Researcher: The target is a MoaD/ThiS family protein from Chitinophagaceae: MTDTLTIRCFGQLTELLGGDKLVMPIVSDSDELLRSLINKYPFLLTTKFIVSIDRKVIRTKTQLTSESEIAIMPPFSGG

The starting antibody Fv is: VH: EVQLVESGGGLVKPGGSLKLSCAASGFTFSNYWMSWVRQTPEKRLEWVATILQDGSEKYYPDSVKGRFTISRDNAKNSLYLQMSSLRSEDTAMYYCARIVVEDEDLKEWDYWGQGTSVTVSS VL: EIVLTQSPALMAASPGEKVTITCSVSLSDVYVFIFWYQQKSETSPKPWIYGNFFLSSGVPVRFSGSGSGTSYSLTISSMEAEDAATYYCQQIDITRWTFGGGTKLEIK

Predicted starting complex, target first:
Amino acid sequence: MTDTLTIRCFGQLTELLGGDKLVMPIVSDSDELLRSLINKYPFLLTTKFIVSIDRKVIRTKTQLTSESEIAIMPPFSGG
Amino acid sequence: EVQLVESGGGLVKPGGSLKLSCAASGFTFSNYWMSWVRQTPEKRLEWVATILQDGSEKYYPDSVKGRFTISRDNAKNSLYLQMSSLRSEDTAMYYCARIVVEDEDLKEWDYWGQGTSVTVSS
Amino acid sequence: EIVLTQSPALMAASPGEKVTITCSVSLSDVYVFIFWYQQKSETSPKPWIYGNFFLSSGVPVRFSGSGSGTSYSLTISSMEAEDAATYYCQQIDITRWTFGGGTKLEIK
Repeated sequence: MTDTLTIRCFGQLTELLGGDKLVMPIVSDSDELLRSLINKYPFLLTTKFIVSIDRKVIRTKTQLTSESEIAIMPPFSGG
Repeated sequence: EVQLVESGGGLVKPGGSLKLSCAASGFTFSNYWMSWVRQTPEKRLEWVATILQDGSEKYYPDSVKGRFTISRDNAKNSLYLQMSSLRSEDTAMYYCARIVVEDEDLKEWDYWGQGTSVTVSS
Repeated sequence: EIVLTQSPALMAASPGEKVTITCSVSLSDVYVFIFWYQQKSETSPKPWIYGNFFLSSGVPVRFSGSGSGTSYSLTISSMEAEDAATYYCQQIDITRWTFGGGTKLEIK
């Protein structure tokens, strides 16, 4: 049964979110994903980050499946 | 009931100085981050300064850095803004605002004072 | 730094109309959570929506918020006279607070 999504976390977000992977119940789209993230990790309200789905940075509401590759990362890494 | 009351505004010439005060009541002042936010005559809202609950860190936008100093006296439940080298673009209504920090979450300004008016004019 | 651009700057709506106010983020590819404030004439701003989606205490359910990539919105499903106000969006970075320019909403 694959009723979950895996979110990969990069950079400083790994420490803040407690690991390099998060497992969450499946949701239908990126808005529901972000709503769920803020409910679980409210500190994100004051954070800026990049969200990618299937290796593309999202620019509009994006539909999700259990096979979607989801990543969140700081907007700038390295110097 | 939460109350924030600003004072100290007035008419000042360019290059002058003012010190604004904000008296807080109805909550444990020392548990909250506090900010000054201003509203220009054109109705734009601009963040001016933020100070942590113990005063250990202070943040300013580039437009006021070096000219304004935020401070607090937790024993007197008071917040201050020392303004110097005032310019005409500093003309605004200045609000004292409380930041929600019950934990490290939700940093909105949940209570704002009535404001105190500062006019910088020759 | 992030610049928030609100549109329209001014609009009017009749009772019962759907209203949408937009806040656009200047940095490409960066997702943020937006806070909305309502300000009526002669008063200080009030919290209205936080974290793109969540209504502040006492806000009528006809209000909603959405995040859509770099464009974020406040929607009123059916305009009421008391909704006439100026609405400001805000983004918070822990070291910097940024407002949009405001949208003045009038009742027709």

Modeller: All structures and binding outcomes here are predictions from computed complexes, not measurements.

Researcher: Numbering each chain sequentially, what does VL p.Phe54Ile do? This CDR-L2 ring rests on the target's helical Arg35, Ile38 and Asn39.

Modeller: It is predicted to weaken binding, and no reliable pose emerges. Isoleucine is still hydrophobic, but branching next to the backbone may make it a poor fit against this helix.

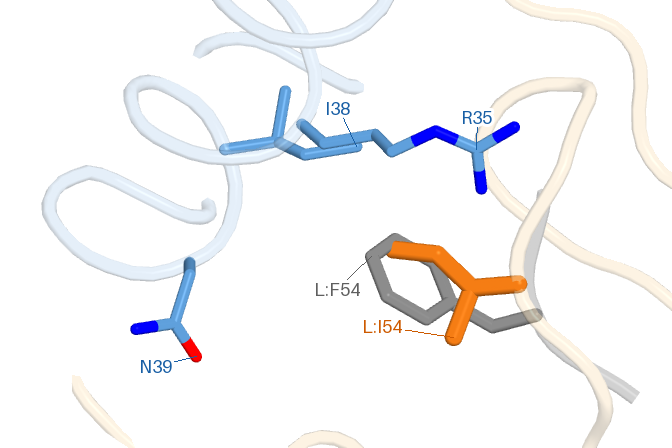
VL p.Phe54Ile beside target Arg35, Ile38 and Asn39, with the old side chain gray, the new one orange and the target blue. Throughout, dashed lines are the polar contacts of just the one model drawn; the discussion ignores those that don't recur across predictions.

Researcher: What about VH p.Asp105Thr with VL p.Asp29Phe, p.Gly51Val and p.Asp93Phe? VH Asp105 meets target Pro42 and hydrogen-bonds to the Phe43 backbone. VL Asp29 touches target Val57 and pairs with Arg59, VL Gly51 grazes target Leu45, and VL Asp93 pairs with target Lys48.

Modeller: Predicted affinity falls sharply, leaving the placement uncertain. Lost salt bridges could contribute, as could crowding at the glycine.

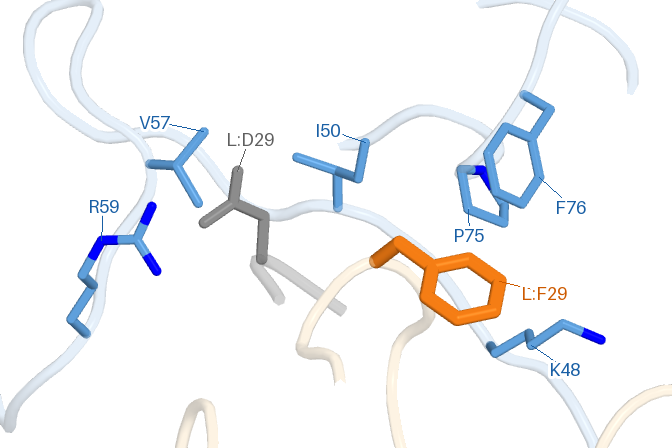
VL p.Asp29Phe overlaid on the parent pose, near target Val57, Arg59 and Pro75.

Researcher: And VH p.Leu106Ile, in CDR-H3, where leucine only brushes target Leu45?

Modeller: Predicted affinity is essentially unchanged, so the parent sequence stays. Isoleucine packs against Leu45, but VH Asp105, VL Phe33 and VL Ile92 lose target Pro42, Leu34 and Thr46, respectively. The gain and losses may cancel.

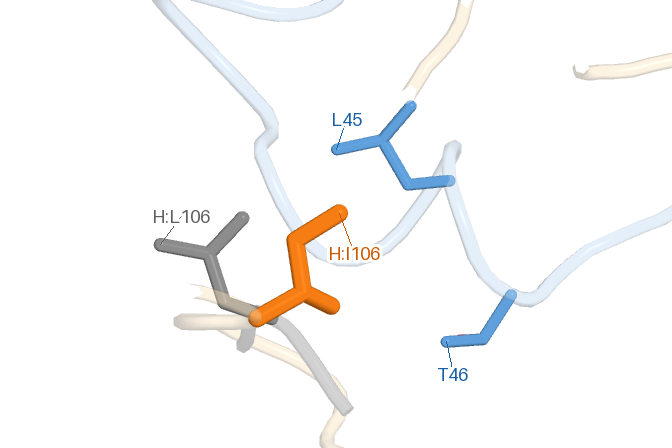
VH p.Leu106Ile beside target Leu45 and Thr46.

Researcher: VL Val30, in CDR-L1, lies against Lys48 in a target loop. How does p.Val30Met fare?

Modeller: It scores far below the parent sequence, with no dependable pose. The site may favor a compact side chain over a long, flexible one.

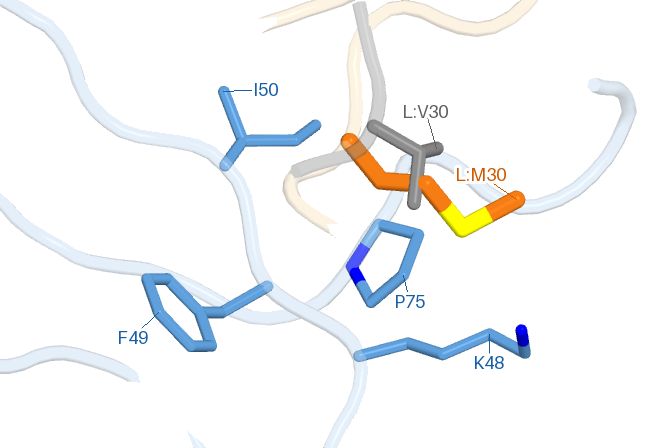
VL p.Val30Met near target Lys48, Phe49, Ile50 and Pro75.

Researcher: What about VL p.Phe33Arg? That CDR-L1 ring sits among target Leu34, Ile38, Leu44, Leu45 and Phe49.

Modeller: Predicted affinity decreases greatly, and the complex is poorly defined. Burying a charge in this nonpolar patch is probably costly.

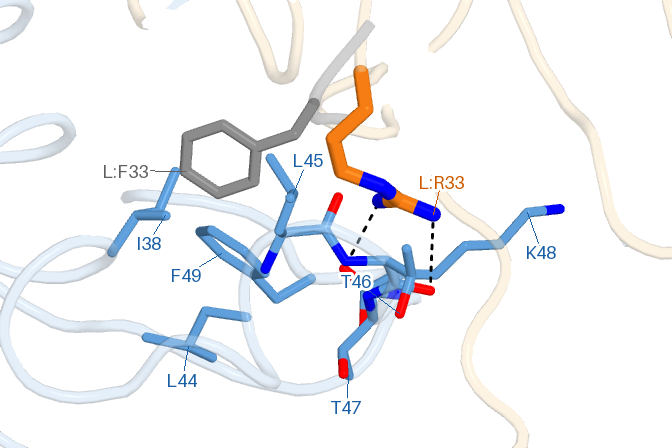
VL p.Phe33Arg among target Ile38, Leu44, Leu45 and Phe49.

Researcher: Suppose VH p.Asp105Ile joins VL p.Asp29Ser, p.Val30Ser and p.Tyr31Leu. Besides the positions already described, this changes VL Tyr31, which contacts target Leu34, Phe49 and Val51 and makes a backbone-to-backbone hydrogen bond with Phe49.

Modeller: This variant is predicted to weaken binding severely and has no trustworthy pose. Stripping a charge and nonpolar bulk from CDR-L1 may loosen its hold, though the individual effects are inseparable.

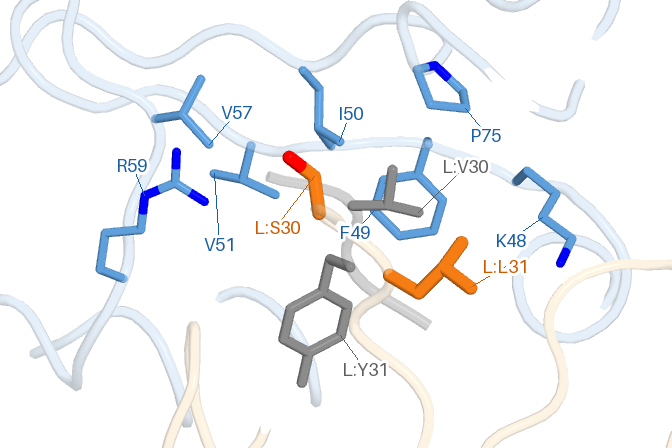
VL p.Tyr31Leu and p.Val30Ser near target Lys48, Phe49 and Val51.

Researcher: How about VH p.Leu106His and p.Lys107Asp with VL p.Phe53Ile and p.Asp93Glu? VH Leu106 skims target Leu45, and VH Lys107 has no stable contact. VL Phe53 covers target Leu34 and Arg35, while VL Asp93 pairs with target Lys48.

Modeller: Predicted affinity is much lower, and the pose is unresolved. Losing the ring against the helix is one possible cause, and the charge reversal in CDR-H3 is another.

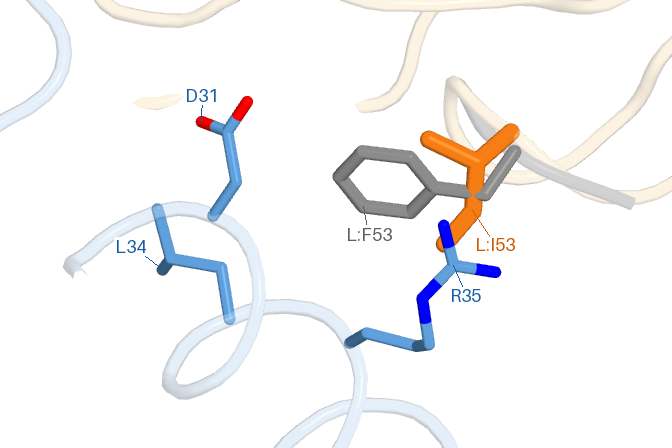
VL p.Phe53Ile overlaid on the parent pose, beside target Asp31, Leu34 and Arg35.

Researcher: Take VH p.Asp105Met with VL p.Asp29Thr, p.Tyr31Asp and p.Phe33Pro. The original aspartates reach target Pro42, Phe43, Val57 and Arg59, and both rings touch target Leu34 and Phe49.

Modeller: The combination scores far below the parent sequence, without a convincing pose. A carboxylate replacing VL Tyr31 would face hydrophobic surface, which may explain part of the drop.

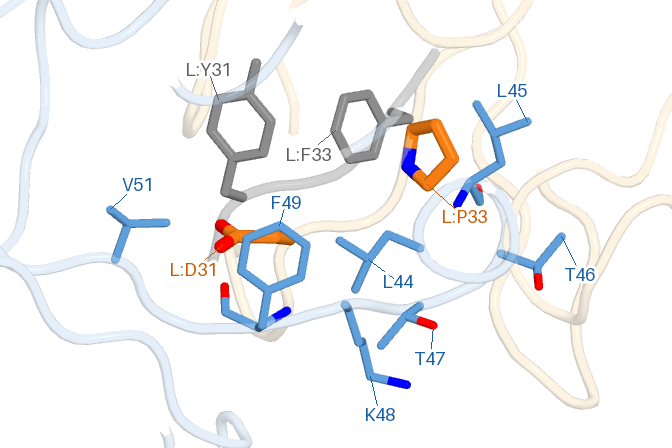
VL p.Tyr31Asp and p.Phe33Pro overlaid on the parent pose, near target Leu45, Phe49 and Val51.

Researcher: What of VH p.Trp33Ile, p.Val100Ser and p.Lys107Gly with VL p.Tyr31Glu? Of these, only the tyrosine consistently touches the target, at Leu34, Phe49 and Val51.

Modeller: Predicted affinity falls steeply, and no orientation is reliable. Again an acid replaces a ring on nonpolar surface, although the VH mutations could also disturb loop structure.

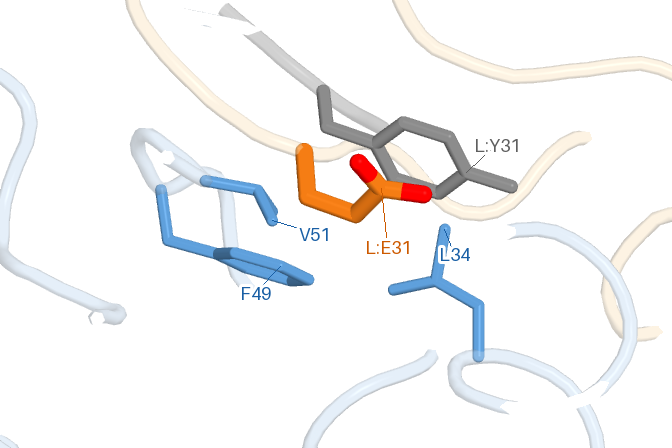
VL p.Tyr31Glu overlaid on the parent pose, beside target Leu34, Phe49 and Val51.

Researcher: And VH p.Asp105Glu with VL p.Tyr31Phe, p.Phe33Pro and p.Phe35Tyr? VH Asp105 sits at target Pro42 and Phe43, VL Tyr31 and Phe33 share the patch around target Phe49, and VL Phe35 leans on target Leu45.

Modeller: It scores about level with the parent sequence and is not kept. VL Phe31 retains the backbone bond and contacts target Leu34, Ile38 and Phe49. VL Pro33 packs only against target Leu45, which VL Tyr35 merely grazes. VH Glu105 skims target Thr46, which VL Ile92 loses.

Elsewhere, VL Phe53 gains target Ile38, and VL Ser68 and Thr70 hydrogen-bond to the target backbone at Thr60 and Arg59, respectively. These additions may offset the lost packing. In this setting, neither the hydroxyl of VL Tyr31 nor the ring of VL Phe33 seems indispensable.

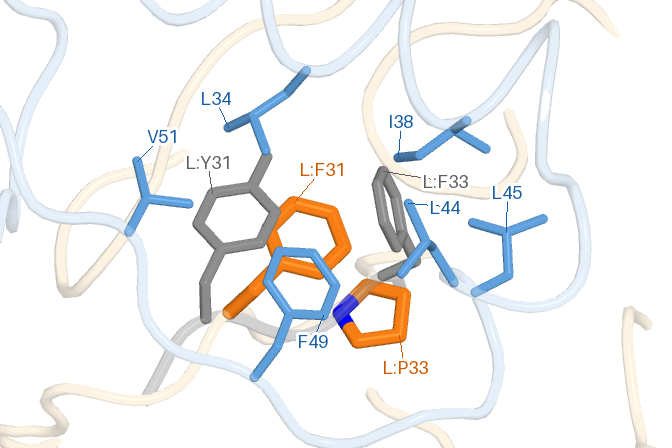
VL p.Tyr31Phe and p.Phe33Pro near target Leu34, Ile38, Leu45 and Phe49.

Researcher: What does VL p.Gly51Ser do alone? This CDR-L2 glycine makes only glancing contact with target Leu45.

Modeller: It is predicted to weaken binding greatly, leaving no credible pose. So light a contact does not explain that. Perhaps a side chain has no room here, or the loop needs glycine's backbone freedom.

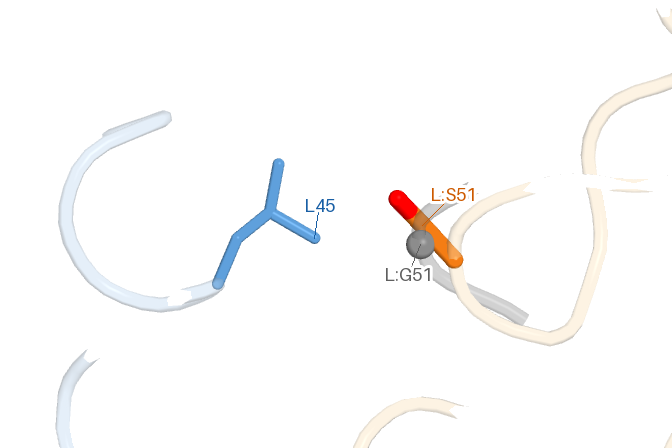
VL p.Gly51Ser beside target Leu45.

Researcher: Now combine VL p.Gly51Ser and p.Asp29Tyr with VH p.Leu106His and p.Lys107Thr. The glycine and leucine border target Leu45, the aspartate pairs with target Arg59, and the lysine has no steady partner.

Modeller: Predicted affinity is far lower, with the docking uncertain. The serine could account for this by itself, so little can be inferred about the others.

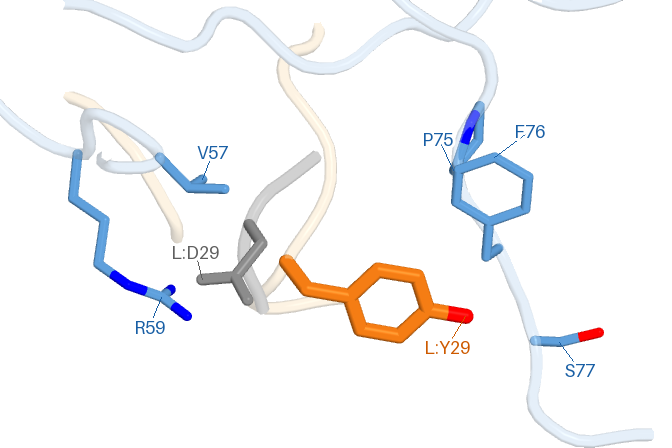
VL p.Asp29Tyr near target Val57, Arg59 and Pro75.

Researcher: What about VH p.Leu106Lys with VL p.Ser28Lys, p.Val30Thr and p.Phe33Ser? VH Leu106 and VL Ser28 lightly touch target Leu45 and Arg59, respectively. VL Val30 meets target Lys48, and VL Phe33 fills the nonpolar patch.

Modeller: Predicted affinity decreases markedly, and no clear pose results. Polar groups replace hydrophobic ones, and a lysine near target Arg59 might be repelled, but no single cause is isolated.

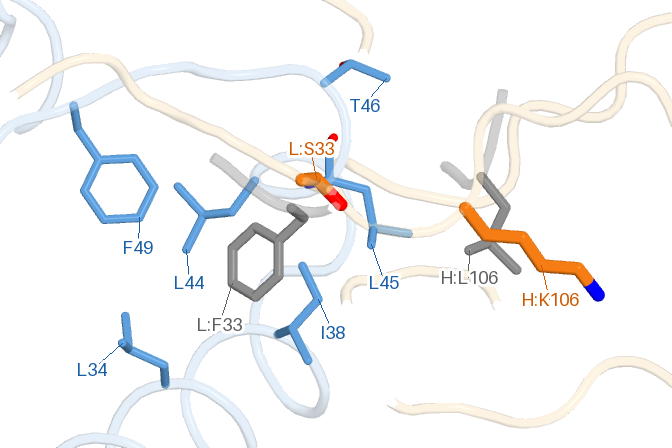
VL p.Phe33Ser and VH p.Leu106Lys overlaid on the parent pose, near target Ile38, Leu45 and Phe49.

Researcher: How does VL p.Tyr31Trp fare, given the tyrosine's contacts with target Leu34, Phe49 and Val51?

Modeller: It scores below the parent sequence, and its pose is doubtful. The larger indole may fit badly where a six-membered ring sits, possibly straining the backbone bond to Phe49.

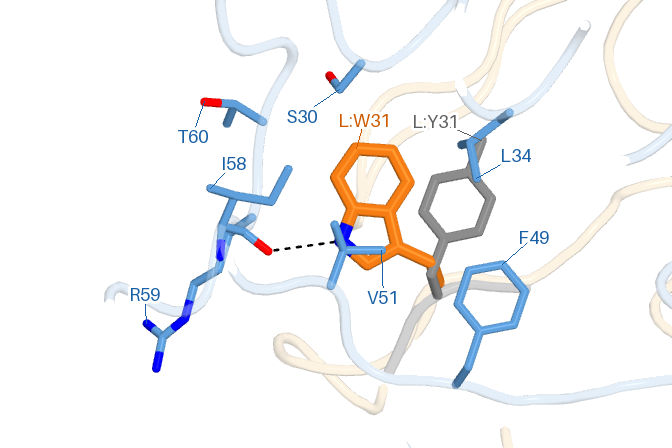
VL p.Tyr31Trp near target Leu34, Phe49, Val51 and Ile58.

Researcher: And VL p.Phe35Trp, where the CDR-L1 phenylalanine rests on target Leu45?

Modeller: Predicted affinity rises, and this becomes the parent sequence. Tryptophan keeps the Leu45 contact, while VL Val30 gains target Pro75 and VL Tyr31 gains target Ile58. VL Phe33 loses target Leu34, and VL Ile92 no longer packs against target Thr46. The broader ring may cover the leucine better and reseat the loop.

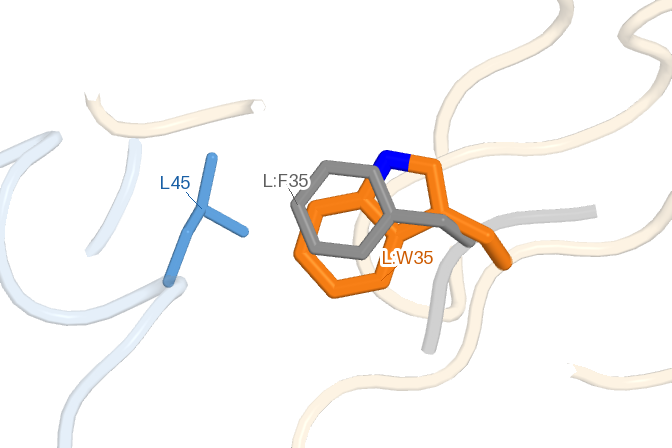
VL p.Phe35Trp beside target Leu45.

Researcher: On that parent sequence, what do VL p.Val32Ile, p.Phe54Leu, p.Ile92Thr and p.Ile94Val do? VL Val32 brushes target Lys48, VL Phe54 lies on target Arg35, Ile38 and Asn39, and both CDR-L3 isoleucines graze target Thr46.

Modeller: Together they are predicted to strengthen binding, and all are carried forward. VL Ile32 now packs against target Lys48 and VL Val94 against target Thr46, while VL Thr92 skims target Leu45 and Thr46. VL Leu54 keeps target Arg35 and Ile38 but not Asn39. VL Phe33 regains target Leu34, though VL Asp93 loses its salt bridge.

Closer nonpolar fit may outweigh that loss, but no single mutation can be credited. Leucine branches farther from the backbone than isoleucine, which may suit VL position 54.

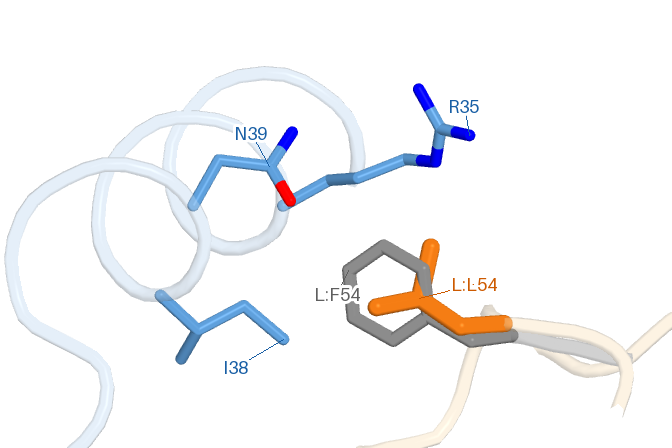
VL p.Phe54Leu beside target Arg35, Ile38 and Asn39.

Researcher: What about VH p.Glu104Asp? This CDR-H3 glutamate has no lasting contact with the target.

Modeller: Predicted affinity increases, giving a new parent sequence. The aspartate has no steady target contact either, yet the salt bridge between VL Asp93 and target Lys48 returns. Any effect is probably indirect, and the contacts do not show how it arises.

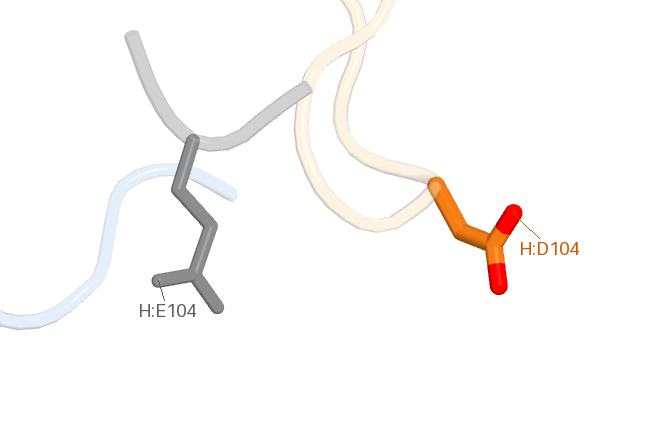
VH p.Glu104Asp, with the earlier binder overlaid on the new pose and no target residue close enough to draw.

Researcher: And VL p.Leu54Ala, where leucine sits against target Arg35 and Ile38?

Modeller: Predicted affinity falls a long way, and the pose becomes unreliable. A methyl group is probably too short to cover that helical surface.

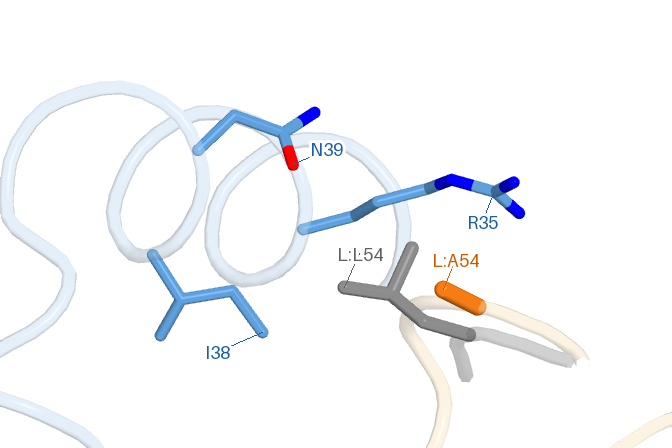
VL p.Leu54Ala overlaid on the parent pose, near target Arg35, Ile38 and Asn39.

Researcher: Which sequence comes out best overall?

Modeller: The one carrying VH p.Glu104Asp and VL p.Val32Ile, p.Phe35Trp, p.Phe54Leu, p.Ile92Thr and p.Ile94Val. Its predicted affinity is far higher than the starting sequence's, with moderate confidence in the interface: VH: EVQLVESGGGLVKPGGSLKLSCAASGFTFSNYWMSWVRQTPEKRLEWVATILQDGSEKYYPDSVKGRFTISRDNAKNSLYLQMSSLRSEDTAMYYCARIVVEDDDLKEWDYWGQGTSVTVSS VL: EIVLTQSPALMAASPGEKVTITCSVSLSDVYIFIWWYQQKSETSPKPWIYGNFLLSSGVPVRFSGSGSGTSYSLTISSMEAEDAATYYCQQTDVTRWTFGGGTKLEIK

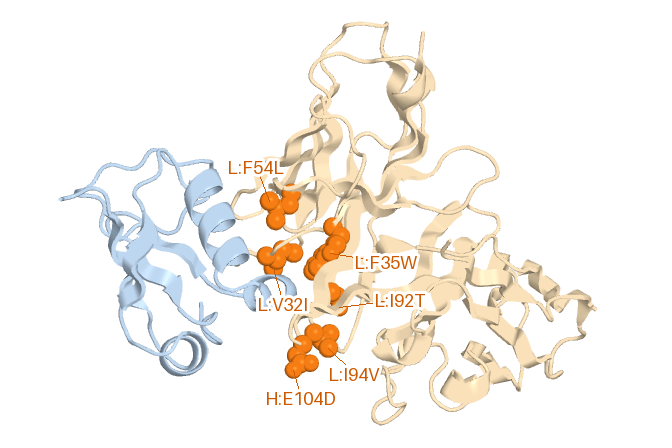
The final complex, with the target pale blue, the binder pale orange and side chains differing from the start as orange spheres.

Researcher: What does this target want from a binder?

Modeller: The predictions favor well-fitted hydrophobic side chains, mostly from VL, over target Leu34, Ile38, Leu44, Leu45 and Phe49. That means a six-membered aromatic ring at VL 31, with its backbone bonded to target Phe49, a nonpolar residue such as phenylalanine at VL 33, and tryptophan at VL 35. Along the target helix, VL Phe53 and leucine or phenylalanine at VL 54 cover Arg35.

Around that core, the best model places VL Val30 and Ile32 against target Lys48 and VL Val94 against target Thr46. VL Asp29 and Asp93 pair with target Arg59 and Lys48, though neither salt bridge is tested alone. VH Asp105 covers target Pro42 and Phe43, and aspartate is preferred at VH 104.

The predictions argue against charges in the nonpolar patch, methionine at VL 30, tryptophan at VL 31, isoleucine or alanine at VL 54, and replacing VL Gly51.